# Fitting a nanobody to a candidate ThiS protein

The site on this target, a candidate ThiS protein from Burkholderiales, mixes leucine, valine and proline side chains with glutamates and other polar groups. A binder has to cover the greasy surface without stranding charges or hydrogen-bonding groups that would otherwise face water. Here a 126-residue nanobody is varied by script, and each mutant is compared with the template, meaning the best design so far. Nothing here is measured: all structures and effects are computed predictions.

Target sequence: MIAITLNHERVPLEDGATLASLIASLPEAPAALATAVNGDFVPRARRPEVVLRDGDAVMTFEPITGG

Starting nanobody: QVQLVESGGGLVQPGGSLRLSCAASGSTSGVFYRGWYRQAPGKQRELVAHIHNNGNLLYADSVKGRFTISRDNAKNTVYLQMNSLKPEDTAVYYCNELKYSFGSSDNYGGTGTTSWGQGTQVTVSS

In silico complex, binder last:
């Protein structure tokens, strides 16, 4: 078991959890949600390749359109 | 607001079983996970088990194979079946719920909100 932070909230996860599996488990997440791990942007196509580790900081944010 | 009410705690001998229940009332939209934590005297609260909104399960290593988390969506209730109980399982057991919401009120993309029950005592002793 590992623990990461998601936008200020500690979230326990199973060992081997990926960024893709974390984002897919969020309720009602916007389709255009952007993600970063430890300050590094991760494109949607690369999320399945990112295996989260204990203490990782995951940030999500909605892209700003129009501006 | 969500209210969480635990029941099913009690005194049991080593090797025994108990089933805890956590009923939720109020709005349940946006639930990310529901779960159980425990706190023994003089120790920090620790995770026991989660059930995610997609059905995925997570257990602490100390309870794997002995405890089972499940849910009944029609009753908005989460259960913890505790088998093969040991004196080390003695604690106050709390259920919790993490909701996650997304919106335009900030640019970080989401906010988590945790709710806790008042706890139910489990004592494993001869």
């Amino acid at each position: 078991m590992i623990a990461i932070t998601l936008n200020h909230e500690r979230v326990p996860l199973e060992d081997g959890a990926t960024l893709a599996s974390l984002i897919a488990s969020l309720p009602e997440a916007p389709a255009a949600l952007a993600t970063a791990v430890n300050g590094d942007f991760v494109p949607r196509a690369r999320r399945p390749e990112v295996v989260l580790r204990d203490g990782d900081a995951v940030m999500t944010f909605e892209p700003i359109t129009g501006g | 607001q969500v209210q969480l009410v635990e029941s099913g705690g009690g005194l049991v001998q080593p090797g025994g079983s108990l089933r805890l229940s956590c009923a939720a009332s109020g709005s349940t939209s946006g639930v990310f996970y529901r779960g159980w934590y425990r706190q023994a005297p003089g120790k920090q609260r620790e995770l026991v088990a989660h059930i995610h909104n997609n059905g995925n399960l997570l257990y602490a290593d100390s309870v794997k194979g002995r405890f089972t988390i499940s849910r009944d969506n029609a009753k908005n209730t989460v259960y913890l079946q505790m088998n093969s109980l040991k004196p080390e399982d003695t604690a106050v057991y709390y259920c919790n719920e993490l909701k996650y919401s997304f919106g335009s009120s900030d640019n970080y993309g989401g906010t988590g909100t945790t709710s806790w029950g008042q706890g139910t005592q489990v004592t494993v002793s001869s």

Numbering runs sequentially along each chain, not by an antibody scheme, and every substitution is in the nanobody. At the outset, its CDR1 lies against target Val11, Pro12 and Ser25 to Pro27. CDR2 and framework Leu47 meet the target around Met1 and Pro12, while CDR3 reaches target Leu6 and the stretch from Leu26 to Leu33.

## 1. p.Leu57Phe/p.Leu58Tyr/p.Phe102Tyr

The predicted effect of p.Leu57Phe/p.Leu58Tyr/p.Phe102Tyr on binding is unfavorable, and no reliable complex emerges. In the template, CDR2 Leu57 only grazes target Glu14, while Leu58 covers target Met1 and Pro12 to Glu14. CDR3 Phe102 rests on target Leu26, Glu28, Ala29, Pro30 and Leu33. Bulkier rings in CDR2 or a hydroxyl in that largely nonpolar patch could each be responsible.

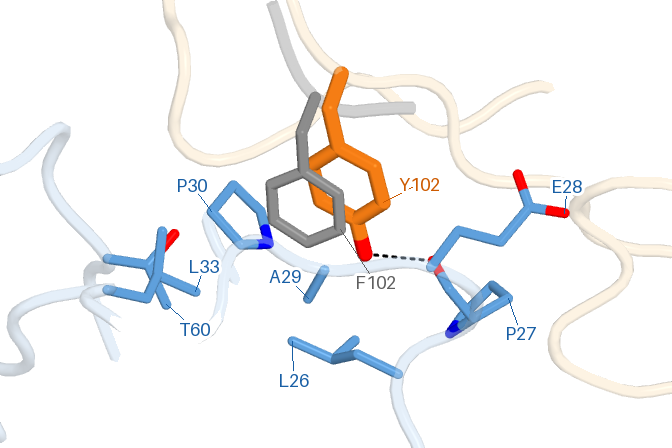
p.Phe102Tyr near target Leu26, Pro30 and Leu33, with the old side chain gray, the new one orange and target residues blue. These views use one predicted model apiece and draw its polar contacts as dashes; some don't hold up in repeat predictions, and the text doesn't count them.

## 2. p.Tyr33Arg/p.Tyr100Ser/p.Asn107Leu

With p.Tyr33Arg/p.Tyr100Ser/p.Asn107Leu, modelled binding appears diminished, and the pose is uncertain. CDR1 Tyr33 normally touches target Pro12, and CDR3 Asn107 skims target Phe61 and Glu62. CDR3 Tyr100 covers target Leu6, Leu26 and Pro27 and hydrogen-bonds to target Asn7. Serine is too small to replace that ring, a plausible cause that this mutant cannot isolate.

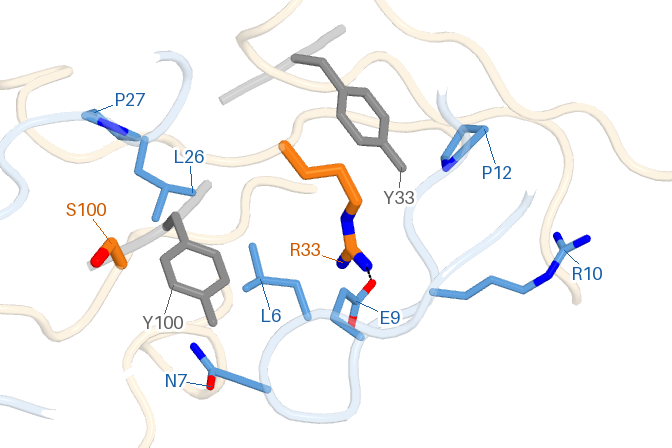
p.Tyr100Ser and p.Tyr33Arg with target Leu6, Asn7, Pro12 and Leu26.

## 3. p.Gly30Asp/p.Tyr33Arg/p.Phe102Asn

Scoring p.Gly30Asp/p.Tyr33Arg/p.Phe102Asn predicts poorer binding, again without a trustworthy pose. CDR1 Gly30, at the fringe of target Pro27, becomes acidic, and the rings facing target Pro12 and the Leu26 to Leu33 patch give way to polar groups. Lost hydrophobic contact may be the cause, but blame cannot be divided. The starting design remains the template.

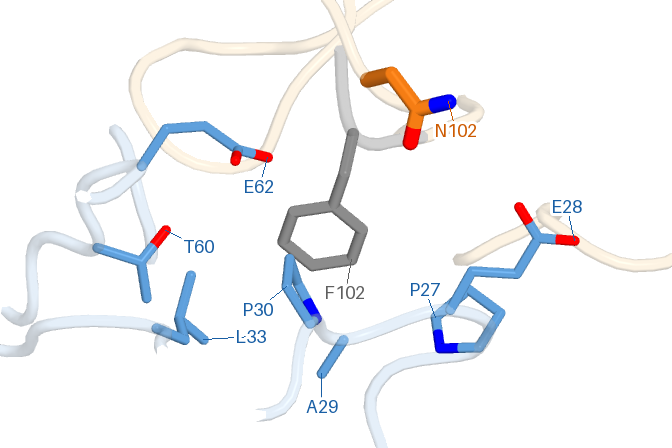
p.Phe102Asn beside target Ala29, Pro30 and Leu33.

## 4. p.Tyr100Phe

By prediction, p.Tyr100Phe probably improves binding. Without its hydroxyl, the ring stays on target Leu6 and Leu26 but gives up contact with target Pro27 and the hydrogen bond to target Asn7, which now pairs with the backbone of binder Gly110. The hydroxyl therefore seems dispensable, and a purely nonpolar ring may suit the leucines better. This mutant becomes the template.

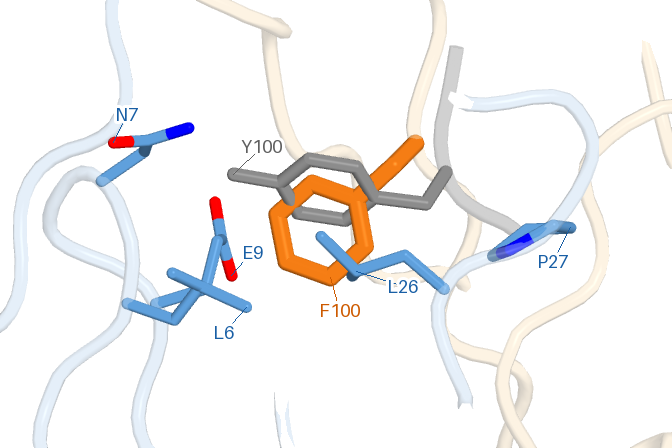
p.Tyr100Phe among target Leu6, Asn7, Leu26 and Pro27.

## 5. p.Leu58Gly/p.Phe102Arg/p.Asp106Asn

The computed effect of p.Leu58Gly/p.Phe102Arg/p.Asp106Asn on binding is strongly unfavorable. Gly58 keeps only a faint touch on target Met1. Arg102 abandons the hydrophobic patch for a salt bridge with target Glu62, and CDR3 Asn106, previously out of steady contact, brushes target Phe61 and Glu62.

Elsewhere, binder Phe100 loses target Leu26, and the backbone hydrogen bonds from binder Gly103 and Gly110 disappear. New contacts from binder Phe32, His50 and His52 do not compensate. An exposed salt bridge seems a poor exchange for so much packing.

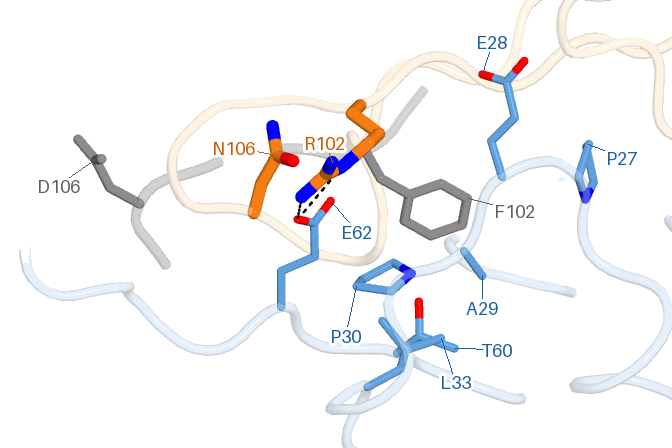
p.Phe102Arg and p.Asp106Asn with target Pro30, Leu33 and Glu62.

## 6. p.Phe32Ala

In the presence of p.Phe32Ala, predicted binding appears diminished. CDR1 Phe32 lies across target Val11, Ser25, Leu26 and Pro27, whereas alanine loses Val11 and scarcely reaches the others. Binder Asn53 picks up target Pro27, but the surface covered by the ring evidently matters more.

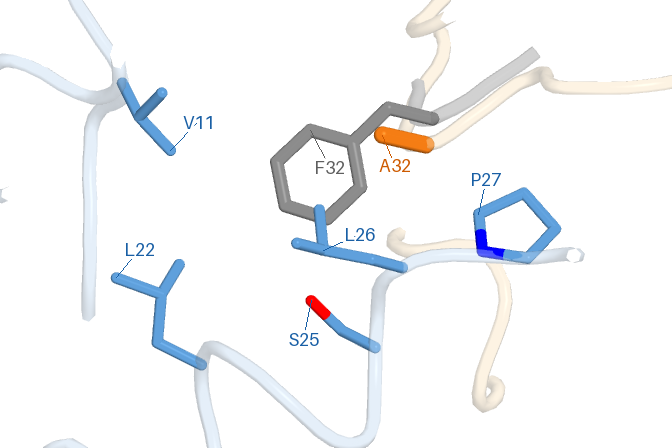
p.Phe32Ala facing target Val11, Ser25, Leu26 and Pro27.

## 7. p.Leu98Arg/p.Gly103Pro/p.Tyr108Pro

Scoring p.Leu98Arg/p.Gly103Pro/p.Tyr108Pro, all in CDR3, predicts better binding. Where leucine merely leans on target Glu9, Arg98 forms a salt bridge with it and hydrogen-bonds to the backbone of target Arg10. Pro103 trades glycine's backbone bond to target Glu62 for packing on target Asn7. Pro108 makes no steady contact, where tyrosine only skimmed target Phe61 and Glu62.

Binder Asn54, Phe100 and Phe102 gain target Ser25, Pro27 and Thr60, respectively, while binder Phe32, Tyr33 and Gly110 let go of target Pro27, Pro12 and Asn7. Charge pairing and a stiffer loop could both contribute. All three substitutions enter the template.

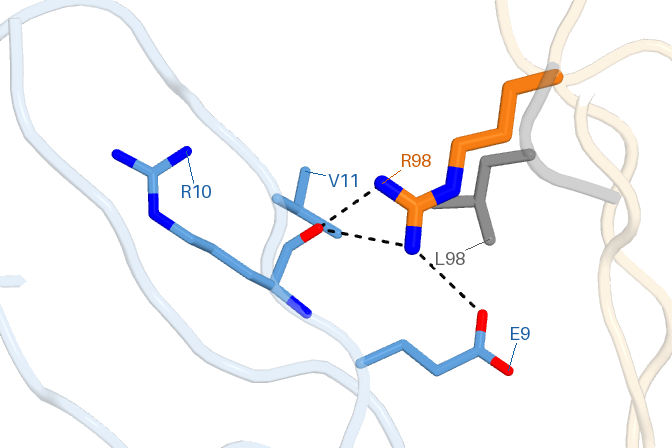
p.Leu98Arg next to target Glu9, Arg10 and Val11.

## 8. p.Phe32Lys/p.Asn54Ile/p.Ser104Lys

In the model, p.Phe32Lys/p.Asn54Ile/p.Ser104Lys probably impairs binding severely, leaving no dependable pose. Lysine replaces the ring on target Val11, Ser25 and Leu26, isoleucine replaces the CDR2 amide against target Ala24 and Ser25, and another lysine arrives in CDR3 near target Glu62. Given the alanine result, losing Phe32 likely contributes, although the other changes may add to the damage.

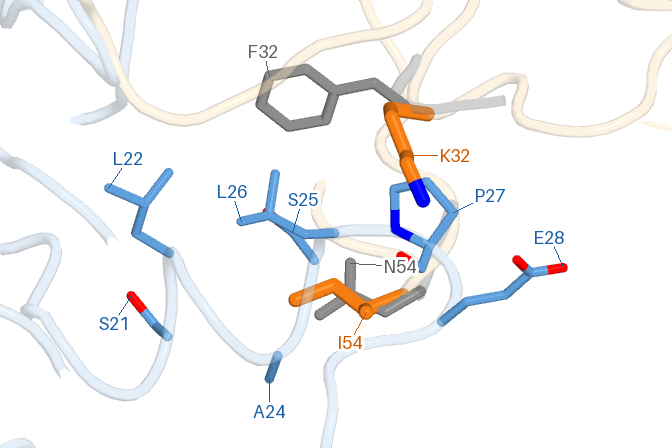
p.Phe32Lys and p.Asn54Ile, laid onto the template's pose, near target Ala24, Ser25 and Leu26.

## 9. p.Arg98Gly

The predicted effect of p.Arg98Gly on binding is strongly unfavorable, and the complex can no longer be placed with confidence. Glycine offers neither the salt bridge to target Glu9 nor the hydrogen bond to the target Arg10 backbone, and it may also loosen CDR3. This supports an important role for Arg98, without showing how much of mutant 7's gain comes from it.

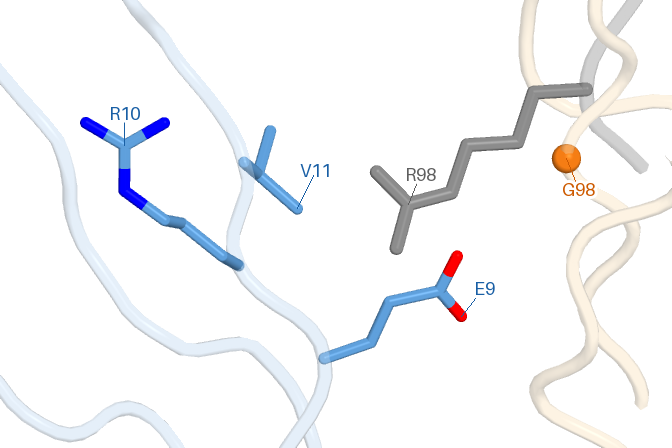
p.Arg98Gly opposite target Glu9, Arg10 and Val11.

## 10. p.Phe32Trp

With p.Phe32Trp, computed binding appears diminished. Tryptophan keeps target Val11, Ser25 and Leu26, adds Leu6 and Pro27, and hydrogen-bonds to Ser25. Binder Asn54 also gains a bond to the target Ala24 backbone. These contacts do not explain the loss. Since alanine fares worse than phenylalanine too, the site may prefer a ring of just that size.

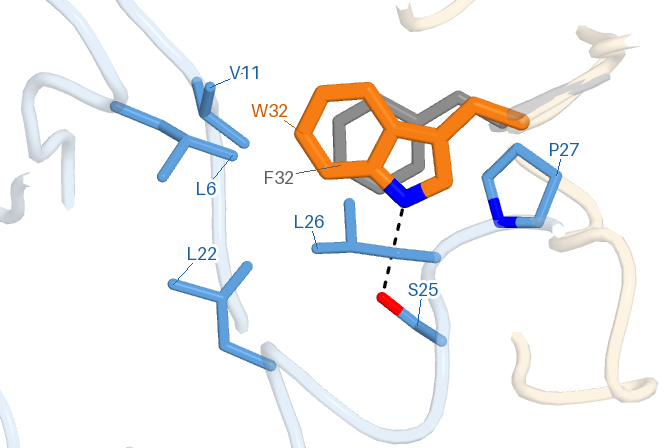
p.Phe32Trp with target Leu6, Val11, Ser25, Leu26 and Pro27.

## 11. p.His52Tyr

Scoring p.His52Tyr suggests better binding in the model. CDR2 His52 rests only on target Ser25. Tyrosine keeps that contact, extends to target Leu13 and hydrogen-bonds to the backbone of target Pro12. The longer side chain apparently bridges the target's helix and strand, with a partner for its hydroxyl. The template now carries Tyr52.

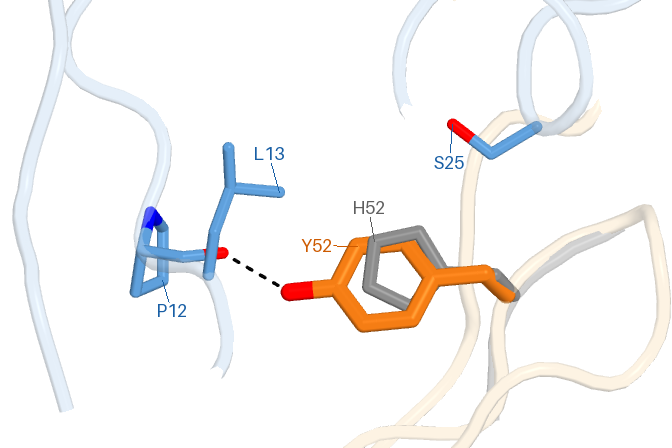
p.His52Tyr with target Pro12, Leu13 and Ser25.

## 12. p.Ser105Asn

By prediction, p.Ser105Asn probably makes no difference to binding. CDR3 Ser105 makes a backbone hydrogen bond to target Glu62, whereas asparagine only brushes that residue. The bond seems to contribute little, and the template keeps serine.

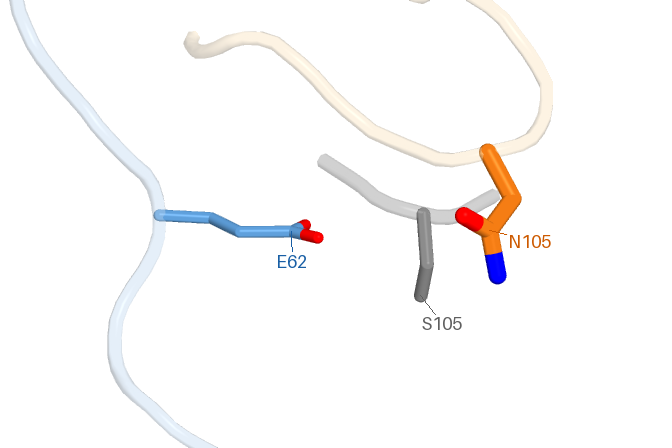
p.Ser105Asn beside target Glu62.

## 13. p.Thr113Ser

The computed effect of p.Thr113Ser on binding is essentially null. Neither residue makes steady contact with the target from this late CDR3 position, so removing a methyl group presumably costs little. Threonine stays.

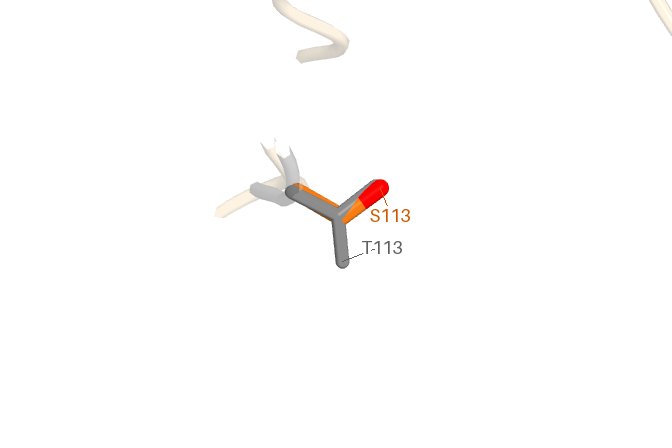
p.Thr113Ser, with no target residue close enough to draw.

## 14. p.Leu58Met

In the presence of p.Leu58Met, predicted binding appears greatly diminished. Methionine touches the same target residues as leucine: Met1, Pro12, Leu13 and Glu14. Binder Lys64 gains a salt bridge with target Glu14, while binder Arg98 loses its bond to the target Arg10 backbone. These shifts hardly account for so large a drop, though branched leucine may fit more firmly than flexible methionine.

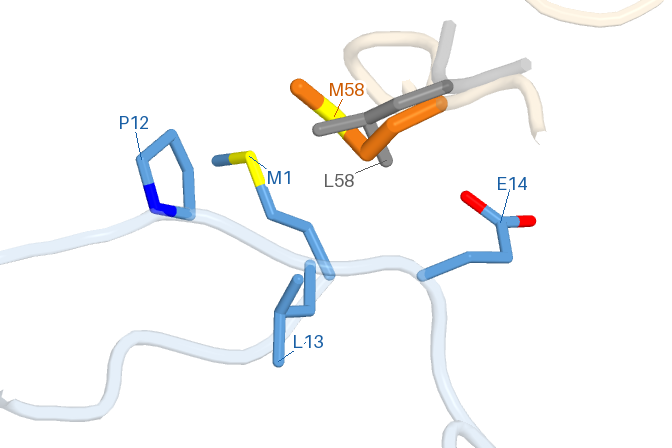
p.Leu58Met against target Met1, Pro12, Leu13 and Glu14.

## 15. p.Gly30Ser/p.Ser105Asn/p.Thr113Ser

Scoring p.Gly30Ser/p.Ser105Asn/p.Thr113Ser predicts essentially unchanged binding. Like glycine, Ser30 just grazes target Pro27, and Ser113 remains out of contact. This time Asn105 retains the backbone bond to target Glu62, so that bond comes and goes with little apparent consequence. The template is unchanged.

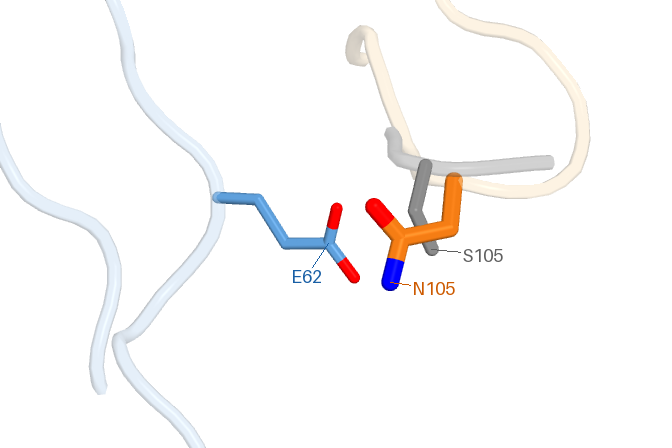
p.Ser105Asn, as part of the triple mutant, near target Glu62.

## 16. p.Gly30Ser

On its own, p.Gly30Ser probably makes no difference to modelled binding. The position still sits at the edge of target Pro27, and binder Ser104 settles onto target Glu62 without evident benefit. There seems to be room for a small side chain here, but the template keeps glycine.

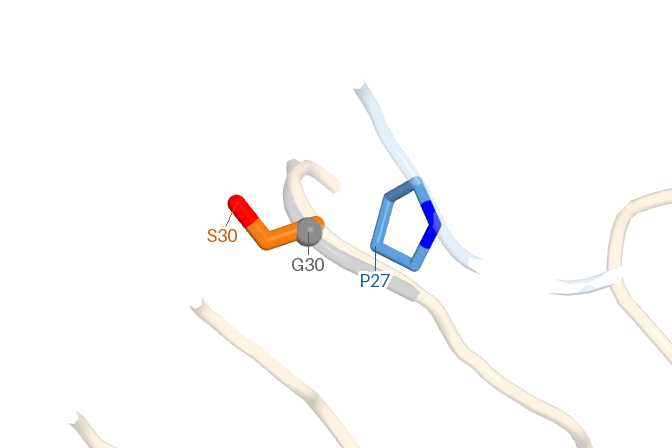
p.Gly30Ser near target Pro27.

## 17. p.Ser101Arg

The predicted effect of p.Ser101Arg on binding is close to null, and it is not adopted. Although flanked by binder Phe100 and Phe102, neither serine nor arginine engages the target steadily. Positive charge appears to bring nothing without an acidic partner in reach.

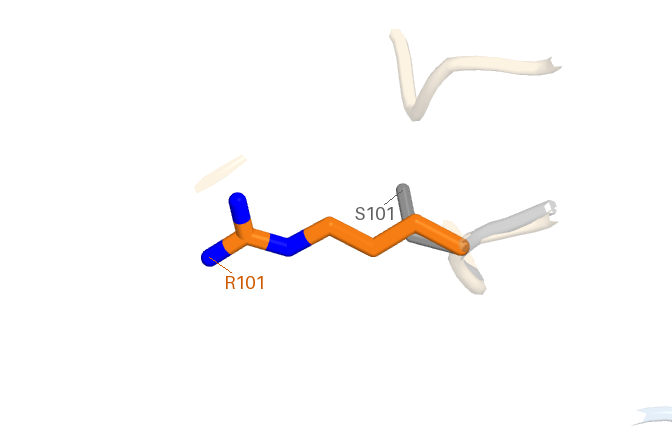
p.Ser101Arg, with no target residue near enough to be shown.

## 18. p.Leu57Gly

With p.Leu57Gly, computed binding appears greatly diminished. Both leucine and glycine make only glancing contact with target Glu14, so direct contacts do not explain the result. Elsewhere, binder Asn54 loses target Ala24 and binder Ser105 loses its bond to target Glu62. Leu57 may help hold CDR2 in shape, a role that flexible glycine would fill poorly.

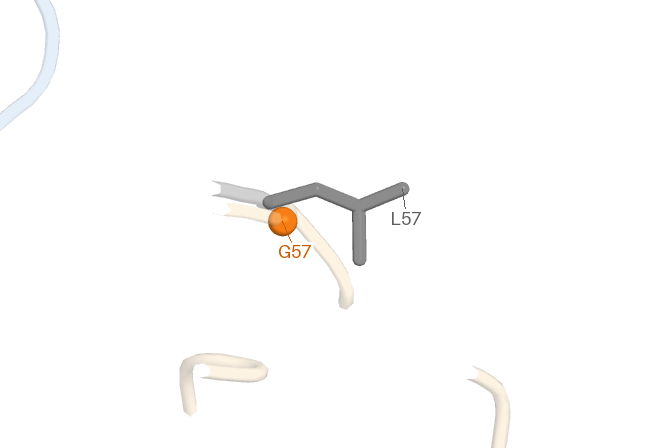
p.Leu57Gly, with no target residue close enough to appear.

## What the target asks of a binder

The best design overall is mutant 11, which carries p.His52Tyr/p.Leu98Arg/p.Tyr100Phe/p.Gly103Pro/p.Tyr108Pro. It is predicted to bind far better than the starting nanobody, with a confidently modelled interface.

Final nanobody: QVQLVESGGGLVQPGGSLRLSCAASGSTSGVFYRGWYRQAPGKQRELVAHIYNNGNLLYADSVKGRFTISRDNAKNTVYLQMNSLKPEDTAVYYCNERKFSFPSSDNPGGTGTTSWGQGTQVTVSS

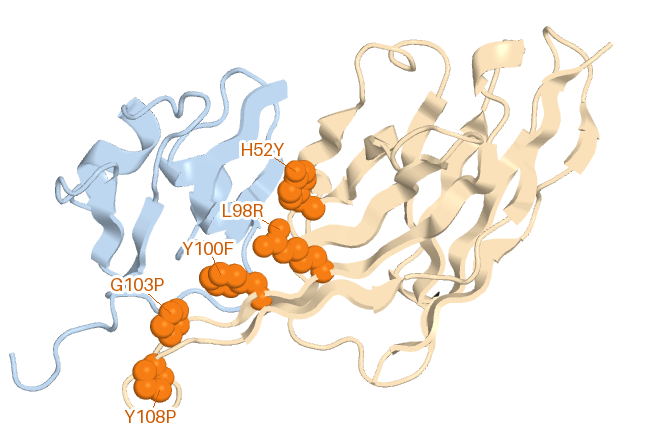
The whole final complex, with the target pale blue, the binder pale orange and side chains that differ from the start as orange spheres.

The predictions favor a cluster of phenylalanines around target Leu26. Binder Phe32 also covers target Leu6, Val11 and Ser25, Phe100 covers target Leu6 and Pro27, and Phe102 covers target Ala29, Pro30, Leu33 and Thr60. The case for Phe102 is less direct, because it is only ever replaced alongside other residues.

Along the target's strand, they favor polar groups with specific partners: binder Arg98 for target Glu9 and the Arg10 backbone, and Tyr52 for the target Pro12 backbone. They also favor leucine at binder position 58, over target Met1 and Pro12 to Glu14, and at 57, perhaps as a support. The prolines at 103 and 108 accompany an improvement but are never tested alone, while binder positions 30, 101, 105 and 113 tolerate the substitutions made singly there.

The predictions argue against shrinking or enlarging Phe32, restoring the hydroxyl at 100, putting methionine at 58, or placing glycine at 57 or 98. They also counsel against giving up hydrophobic packing for a new charge, or assuming that more contacts mean a better fit.